The starting design was a 120-residue nanobody directed against a bacterial plasmid maintenance system killer protein. Every structure and binding outcome described here was computed, and none was measured in an experiment.

Target sequence: MEVQYEHKKLKKLCTDEREMKKKRSDIAGKLRLRIKALETAKSVGELSTHDPLGEWHQLSADRDGQWAGKLSGNYRLVIRPHDATEPWNSVTVTVIEIDDYH

Starting nanobody: QWQLVESGGGLVQAGGSLRLSCTASGFTGIIVIMGWYRQTAGNEREWVALININLYPSYADSVKGRFTISRDNAKNTVYLQMNSLKPEDTAVYYCTAGVLRGDGRIDQYWGQGTPVTVSS

A model of the two together, with the target as the first chain:
Amino acid sequence: MEVQYEHKKLKKLCTDEREMKKKRSDIAGKLRLRIKALETAKSVGELSTHDPLGEWHQLSADRDGQWAGKLSGNYRLVIRPHDATEPWNSVTVTVIEIDDYH
Amino acid sequence: QWQLVESGGGLVQAGGSLRLSCTASGFTGIIVIMGWYRQTAGNEREWVALININLYPSYADSVKGRFTISRDNAKNTVYLQMNSLKPEDTAVYYCTAGVLRGDGRIDQYWGQGTPVTVSS
Repeated sequence: MEVQYEHKKLKKLCTDEREMKKKRSDIAGKLRLRIKALETAKSVGELSTHDPLGEWHQLSADRDGQWAGKLSGNYRLVIRPHDATEPWNSVTVTVIEIDDYH
Repeated sequence: QWQLVESGGGLVQAGGSLRLSCTASGFTGIIVIMGWYRQTAGNEREWVALININLYPSYADSVKGRFTISRDNAKNTVYLQMNSLKPEDTAVYYCTAGVLRGDGRIDQYWGQGTPVTVSS
């Protein structure tokens, strides 16, 4: 899929392995896998079979239209699919945050 | 020909429980997601609960803690256990299935709907 980022700092963290290991060594391996899955999947709906360890799922209504993939027991990668009508068929997503969901 | 066969709806008193089920058959492709939406008159269908092929559930805030979705992949069946029902849960409940095509697109299919009425 086409992968966009909410801001430059997040893009650097998610795409630069040195930055990822420097600032988020706790999740760097998982973050790389989740980003690779986003880049190589054909649609958001394919993520659950394409990257089964990512535990990809739609978030609750207060996070309307957002999806998450697992980074650790405490952190998740949050994305926004660009197709608001059929989010599963989105071919473009924006990575919006790394969320602490204790 | 594909089918989504729903059951378990009906009339129940507030605070009561119902269990919905839906069995998928005749689909060509991987059923990557199953679940339930509901609709009241004059409104759009709203998300209730979804569960993916890896058995990861997702819930709308309005039902979280009261409803439990589960899925039996061997039977292609999804269940919705609805506890602590409120009059606001009164709606037609629609089973849905998202089926992955070979091109990576997801086709969404809908059941005929199961009426649920919660009386006060």

Residues are numbered sequentially along each chain, not by an antibody convention. In the binder's CDR2, N52 and N54 hydrogen-bonded to the backbone of target W56 and S48, respectively, Y56 lay against target E55 and H57, and S58 bonded to the backbone of target Q58. CDR3 made backbone hydrogen bonds from G104 to target S43 and from I106 to target N89. Binder I33, in CDR1, joined I106 and Q108 around target W88, while framework residues W47 and D61 met target S60.

## Trial 1: G104R/R105N

With G104R/R105N, the binder was predicted to hold the target less avidly. Binder G104 had bonded to target S43, and R105 had rested on target N89. The variant could not be placed reliably, so its contacts offered no explanation, and the starting design was kept.

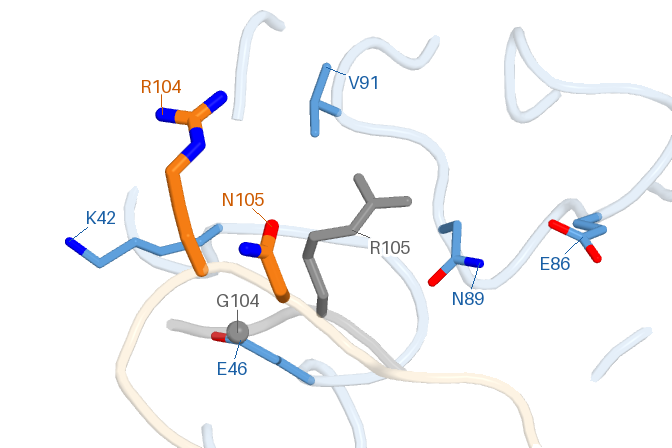
G104R/R105N near target K42, E46, E86 and N89, with old side chains in gray, new ones in orange and target residues in blue. The close-ups each come from a single predicted structure, whose polar contacts are dashed; some don't hold up in repeat predictions, and the text doesn't count them.

## Trial 2: I33M

Relative to the starting design, I33M seemed in the model to favor complex formation greatly. Binder I33 had packed against target W88, whereas methionine found no steady partner. Elsewhere, binder R105 gained a salt bridge to target E86, while W47, N52 and S58 lost contacts with target L59, S48 and Q58, respectively. The flexible, unbranched methionine may have let the interface settle differently, though the contacts did not explain so large a gain. I33M was carried forward.

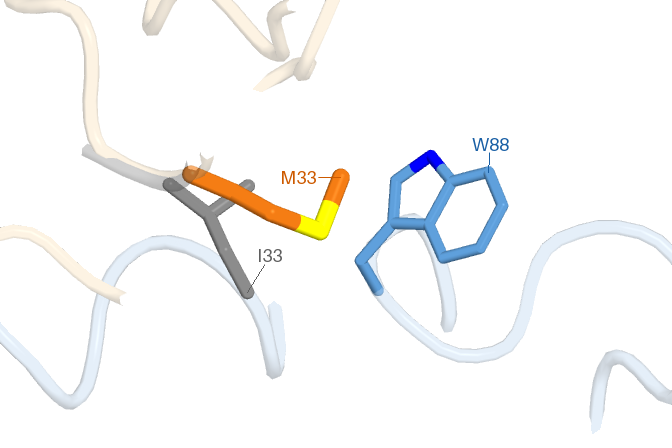
I33M beside target W88.

## Trial 3: R105Y

For R105Y, predicted binding was about unchanged from the best design so far. Tyrosine gave up the salt bridge to target E86 but still lay against target N89, and binder N52 and N54 picked up packing on target S48 and P52. The salt bridge therefore appeared dispensable, or at least replaceable. R105 was retained.

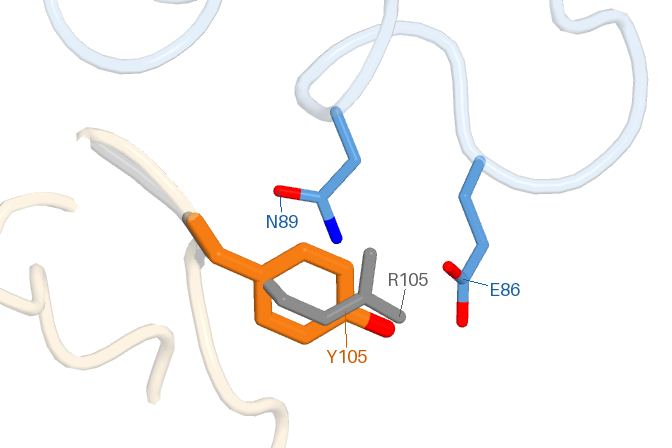
R105Y with target E86 and N89.

## Trial 4: N54S/G102N

N54S/G102N made computed binding weaker and was set aside. Binder position 102 kept its backbone hydrogen bond to target K42, but the shorter serine at 54 lost the bond to target S48 and only grazed S48 and P52. That loss was the likelier cause, although neither mutation was tested alone.

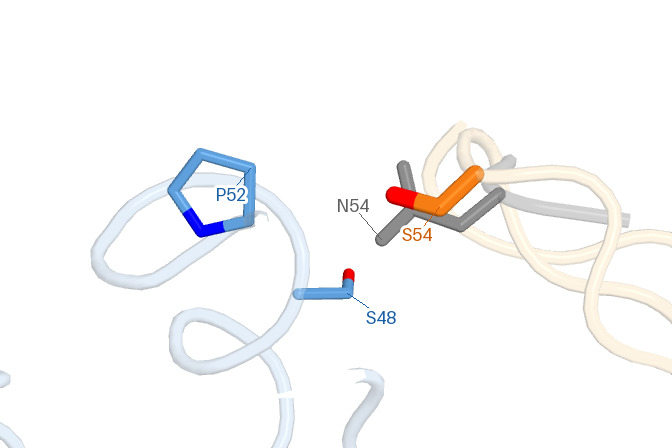
N54S beside target S48 and P52.

## Trial 5: D103R/G104A/I106L

With D103R/G104A/I106L, the binder was expected to bind far less avidly. Binder D103 had only brushed target K42, but G104 and I106 had supplied backbone hydrogen bonds, and I106 had packed against target G45 and W88. No dependable arrangement emerged for the variant. Changing charge, flexibility and branching together may have distorted CDR3.

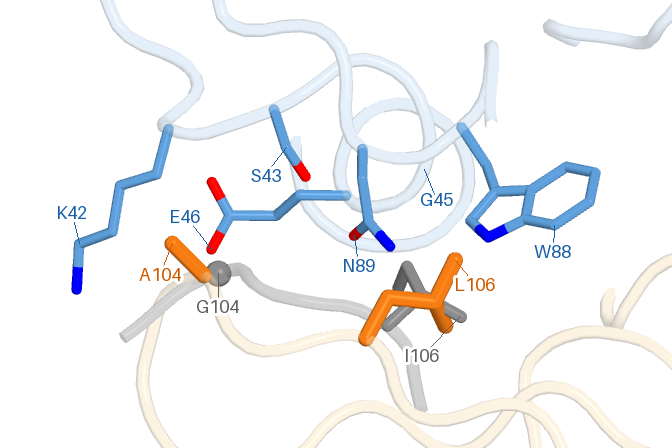
I106L and G104A laid onto the earlier design's pose, near target S43, G45, W88 and N89.

## Trial 6: V32I/R105N

Compared with the best design so far, V32I/R105N seemed to disfavor the modelled complex strongly. Binder V32 had lightly touched target G45, S48 and T49, while R105 had engaged target E86 and N89. The variant's placement was uncertain. R105N had now appeared in two losing pairs, which cast suspicion on it without isolating it.

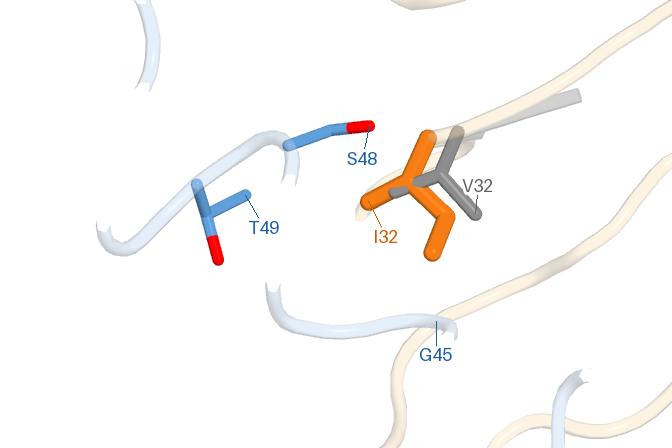
V32I near target G45, S48 and T49.

## Trial 7: I53T/Y56L/S58V

For I53T/Y56L/S58V, the prediction was much weaker binding. The local changes looked mild: binder T53 still skimmed target S48, L56 kept the packing on target E55 and H57, and V58 met target S60. However, binder N54 lost its hydrogen bond to target S48, and R105 its packing on target N89, suggesting a disturbance that spread beyond the mutated positions.

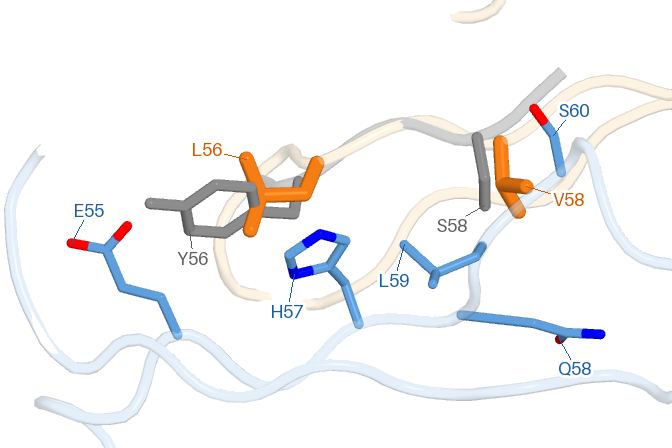
Y56L and S58V with target E55, H57, Q58 and S60.

## Trial 8: Y56L/G104E

Y56L/G104E made predicted binding far weaker, and left no trustworthy structure to inspect. The pair removed the aromatic ring that had lain against target E55 and H57 and put a charged side chain on the glycine bonded to target S43. Either could have mattered, since leucine lacks a flat face and glutamate lacks glycine's backbone freedom.

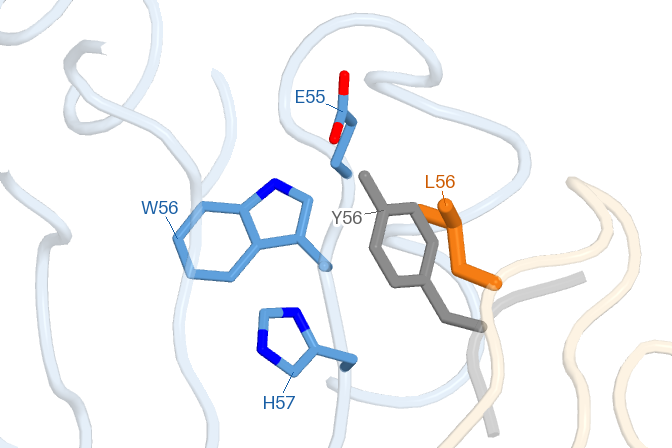
Y56L beside target E55, W56 and H57.

## Trial 9: I53V/S58R

With I53V/S58R, the binder was modelled as binding far less avidly. Binder I53 had made only glancing contact with target S48 and T49, as had S58 with target Q58. Such light contacts did not explain the loss, and the variant had no convincing position on the target. The design carrying I33M alone remained the best so far.

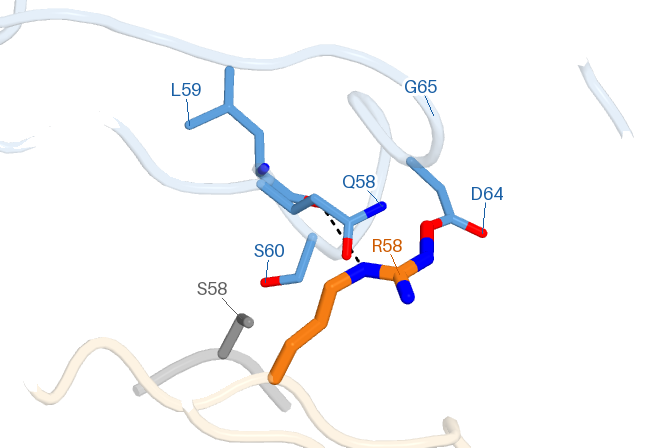
S58R near target Q58, L59, S60 and D64.

## Trial 10: S58I/G102P

Relative to the best design so far, S58I/G102P was predicted to favor complex formation. Where serine had hardly reached target Q58, isoleucine packed along target Q58, S60 and A61. Proline preserved the backbone hydrogen bond from binder position 102 to target K42. Added nonpolar contact and a stiffer CDR3 were both plausible reasons, and both mutations were carried forward.

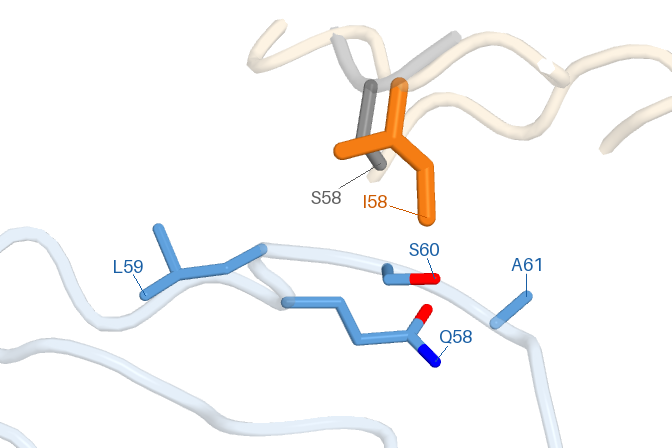
S58I with target Q58, L59, S60 and A61.

## Trial 11: Y56F/D103N

For Y56F/D103N, computed binding stayed about the same. Binder Y56 had by now acquired a hydrogen bond to target E55; phenylalanine lost it but kept the packing on target E55 and H57. Binder position 103 remained at the fringe of target K42. The tyrosine hydroxyl thus appeared to add little, and neither mutation was adopted.

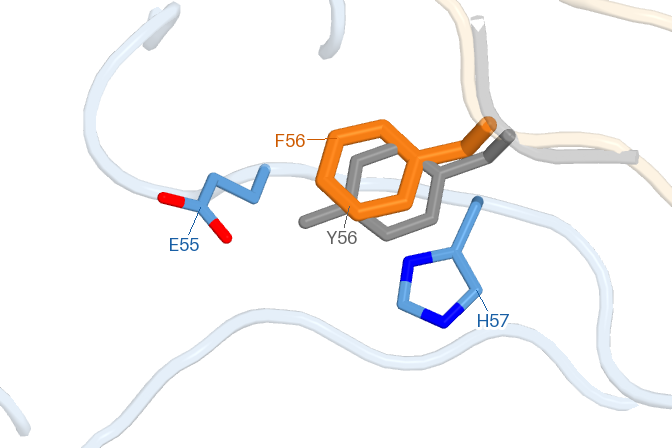
Y56F beside target E55 and H57.

## Trial 12: Y56F/L100I/G104P

Y56F/L100I/G104P made expected binding far weaker, with no reliable bound geometry. Since Y56F had just been tolerated, suspicion fell on CDR3, where L100 had packed against target E46 and G104 had bonded to target S43. Proline restricts the backbone and lacks an amide hydrogen, so it may have suited position 104 poorly.

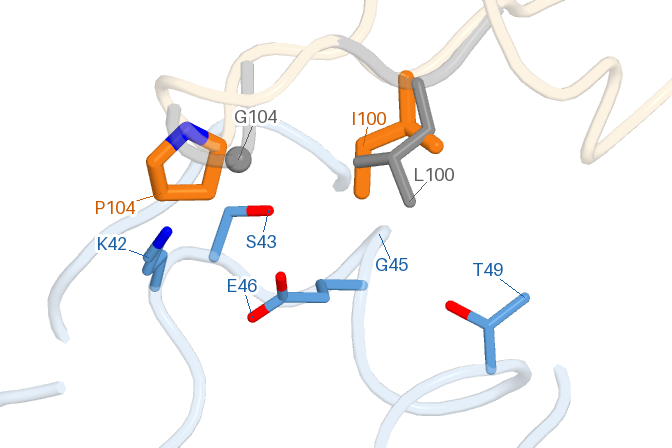
G104P and L100I laid onto the earlier design's pose, near target K42, S43 and E46.

## Trial 13: I53Y/R105Q

With I53Y/R105Q, the binder was predicted to bind much less avidly. Tyrosine at binder position 53 rested on target T49, as isoleucine had. Glutamine at 105 lost both the salt bridge to target E86 and most of the contact with target N89. Because R105Y had been tolerated without that bridge, the lost packing or the extra bulk at 53 seemed a better explanation than charge alone.

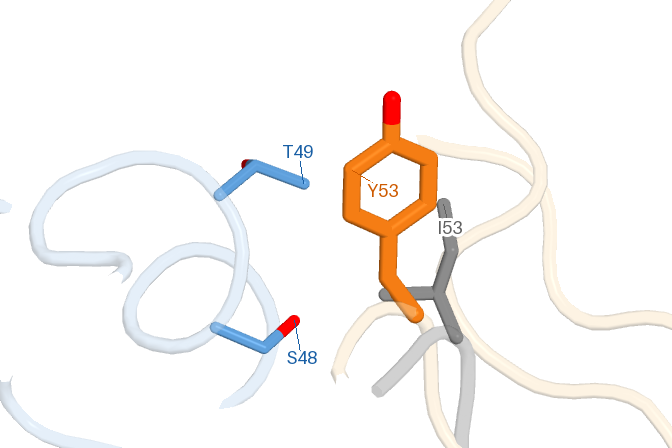
I53Y beside target S48 and T49.

## Trial 14: N54L/Y56F/R105Y

Against the best design so far, N54L/Y56F/R105Y seemed to favor the computed complex. Binder L54 exchanged a hydrogen bond to the target S48 backbone for packing on target S48 and E55. F56 and Y105 kept their packing but gave up polar bonds to target E55 and E86, and binder W47 lost contact with target A61. Y56F and R105Y had looked neutral earlier, so leucine's nonpolar surface was a plausible source of the gain, though it was not isolated. All three were carried forward.

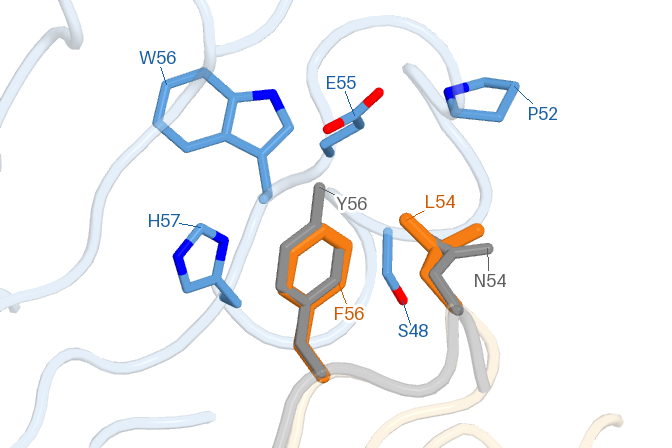
N54L and Y56F with target S48, P52, E55 and H57.

## Trial 15: M33I/P102Q/G104Y

For M33I/P102Q/G104Y, predicted binding fell steeply. Binder M33 had by this stage settled against target W88, and isoleucine did likewise. Y104 kept the backbone bond to target S43 and added packing on target K42 and S43, but the binder shifted, Q102 lost the bond to K42, and L100 left target E46. The new contacts apparently came at the expense of the loop's overall fit.

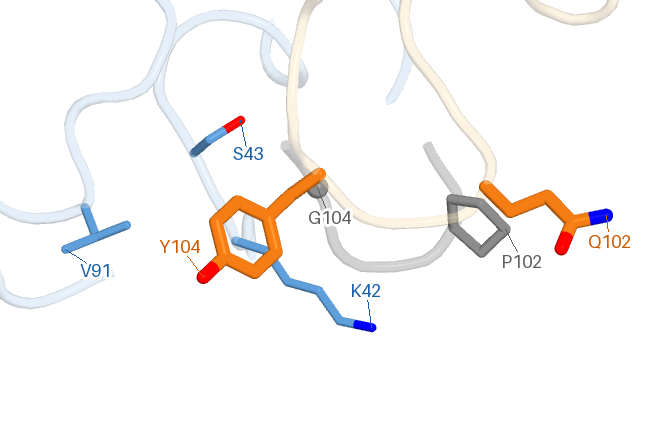
G104Y and P102Q near target K42, S43 and V91.

## Trial 16: V32A/D103N

V32A/D103N made modelled binding far weaker. Alanine withdrew binder position 32 from its faint contacts with target G45, S48 and T49, while binder I30 gained packing on T49. N103 brushed target K42 much as aspartate had. These small changes did not account for the size of the loss.

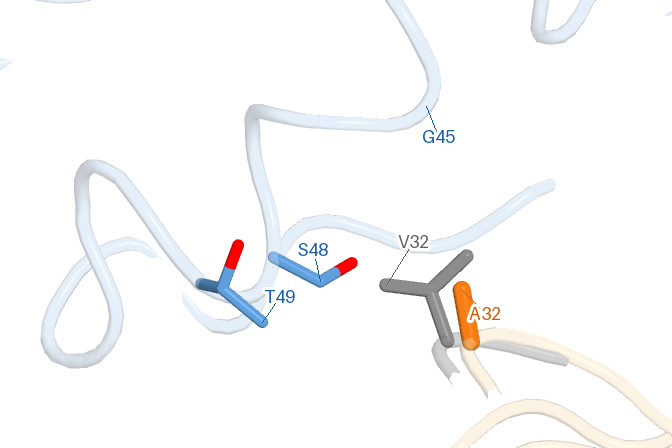
V32A near target G45, S48 and T49.

## Trial 17: V32A

With V32A alone, the binder was expected to bind about as well as the best design so far. Alanine retained a slight touch on target G45, and binder N52 gained a hydrogen bond to target S48. The previous loss therefore pointed to D103N in this background, or to the combination, since D103N had been tolerated alongside Y56F. V32A was not adopted.

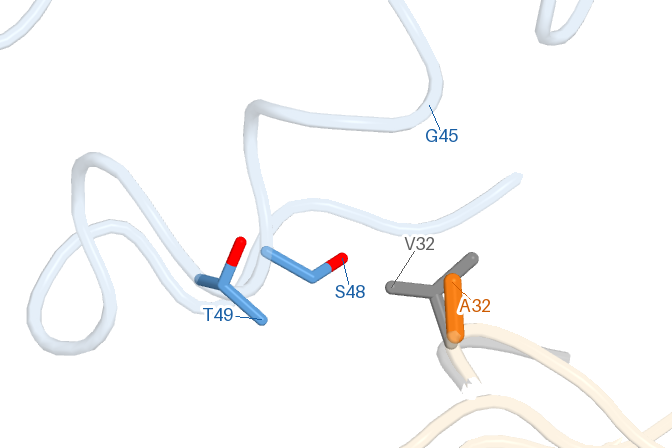
V32A with target G45, S48 and T49.

## The resulting design

The best design overall came from trial 14 and carried I33M/N54L/Y56F/S58I/G102P/R105Y. It was predicted to bind far better than the starting design, with moderate confidence in the modelled interface.

Final nanobody: QWQLVESGGGLVQAGGSLRLSCTASGFTGIIVMMGWYRQTAGNEREWVALINILLFPIYADSVKGRFTISRDNAKNTVYLQMNSLKPEDTAVYYCTAGVLRPDGYIDQYWGQGTPVTVSS

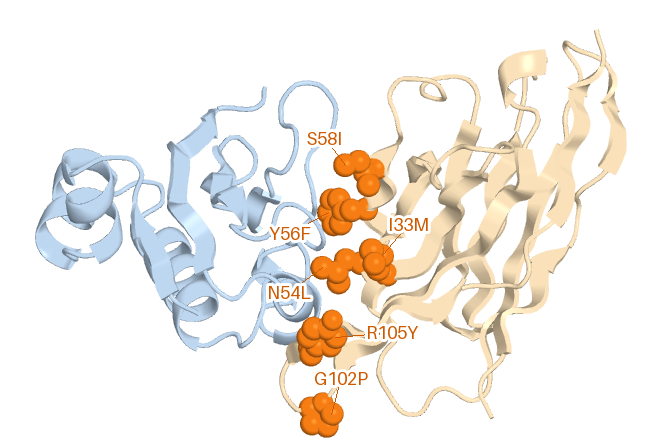
The whole final complex, with the target in pale blue, the binder in pale orange and side chains that differ from the start as orange spheres.

Against this target, the predictions favored a largely nonpolar CDR2 face: isoleucine at 53 on target T49, leucine at 54 on target S48 and E55, an aromatic ring at 56 on target E55 and H57, and isoleucine at 58 along target Q58 to S60. Binder N52 added a hydrogen bond to the target W56 backbone. Beside target W88, they preferred methionine to isoleucine at binder position 33, the only gain traced to a single mutation.

In CDR3, they favored backbone hydrogen bonds from P102, G104 and I106 to target K42, S43 and N89, supported by L100 on target E46 and I106 on target G45 and W88. Position 105 appeared to need a side chain large enough to lie against target N89, either arginine or tyrosine. The changes to avoid, all judged only in combinations, were replacing G104 or I53, putting leucine at 56, and putting asparagine or glutamine at 105. Overall, the predictions favored building packing through CDR2 while preserving the backbone fit of CDR3.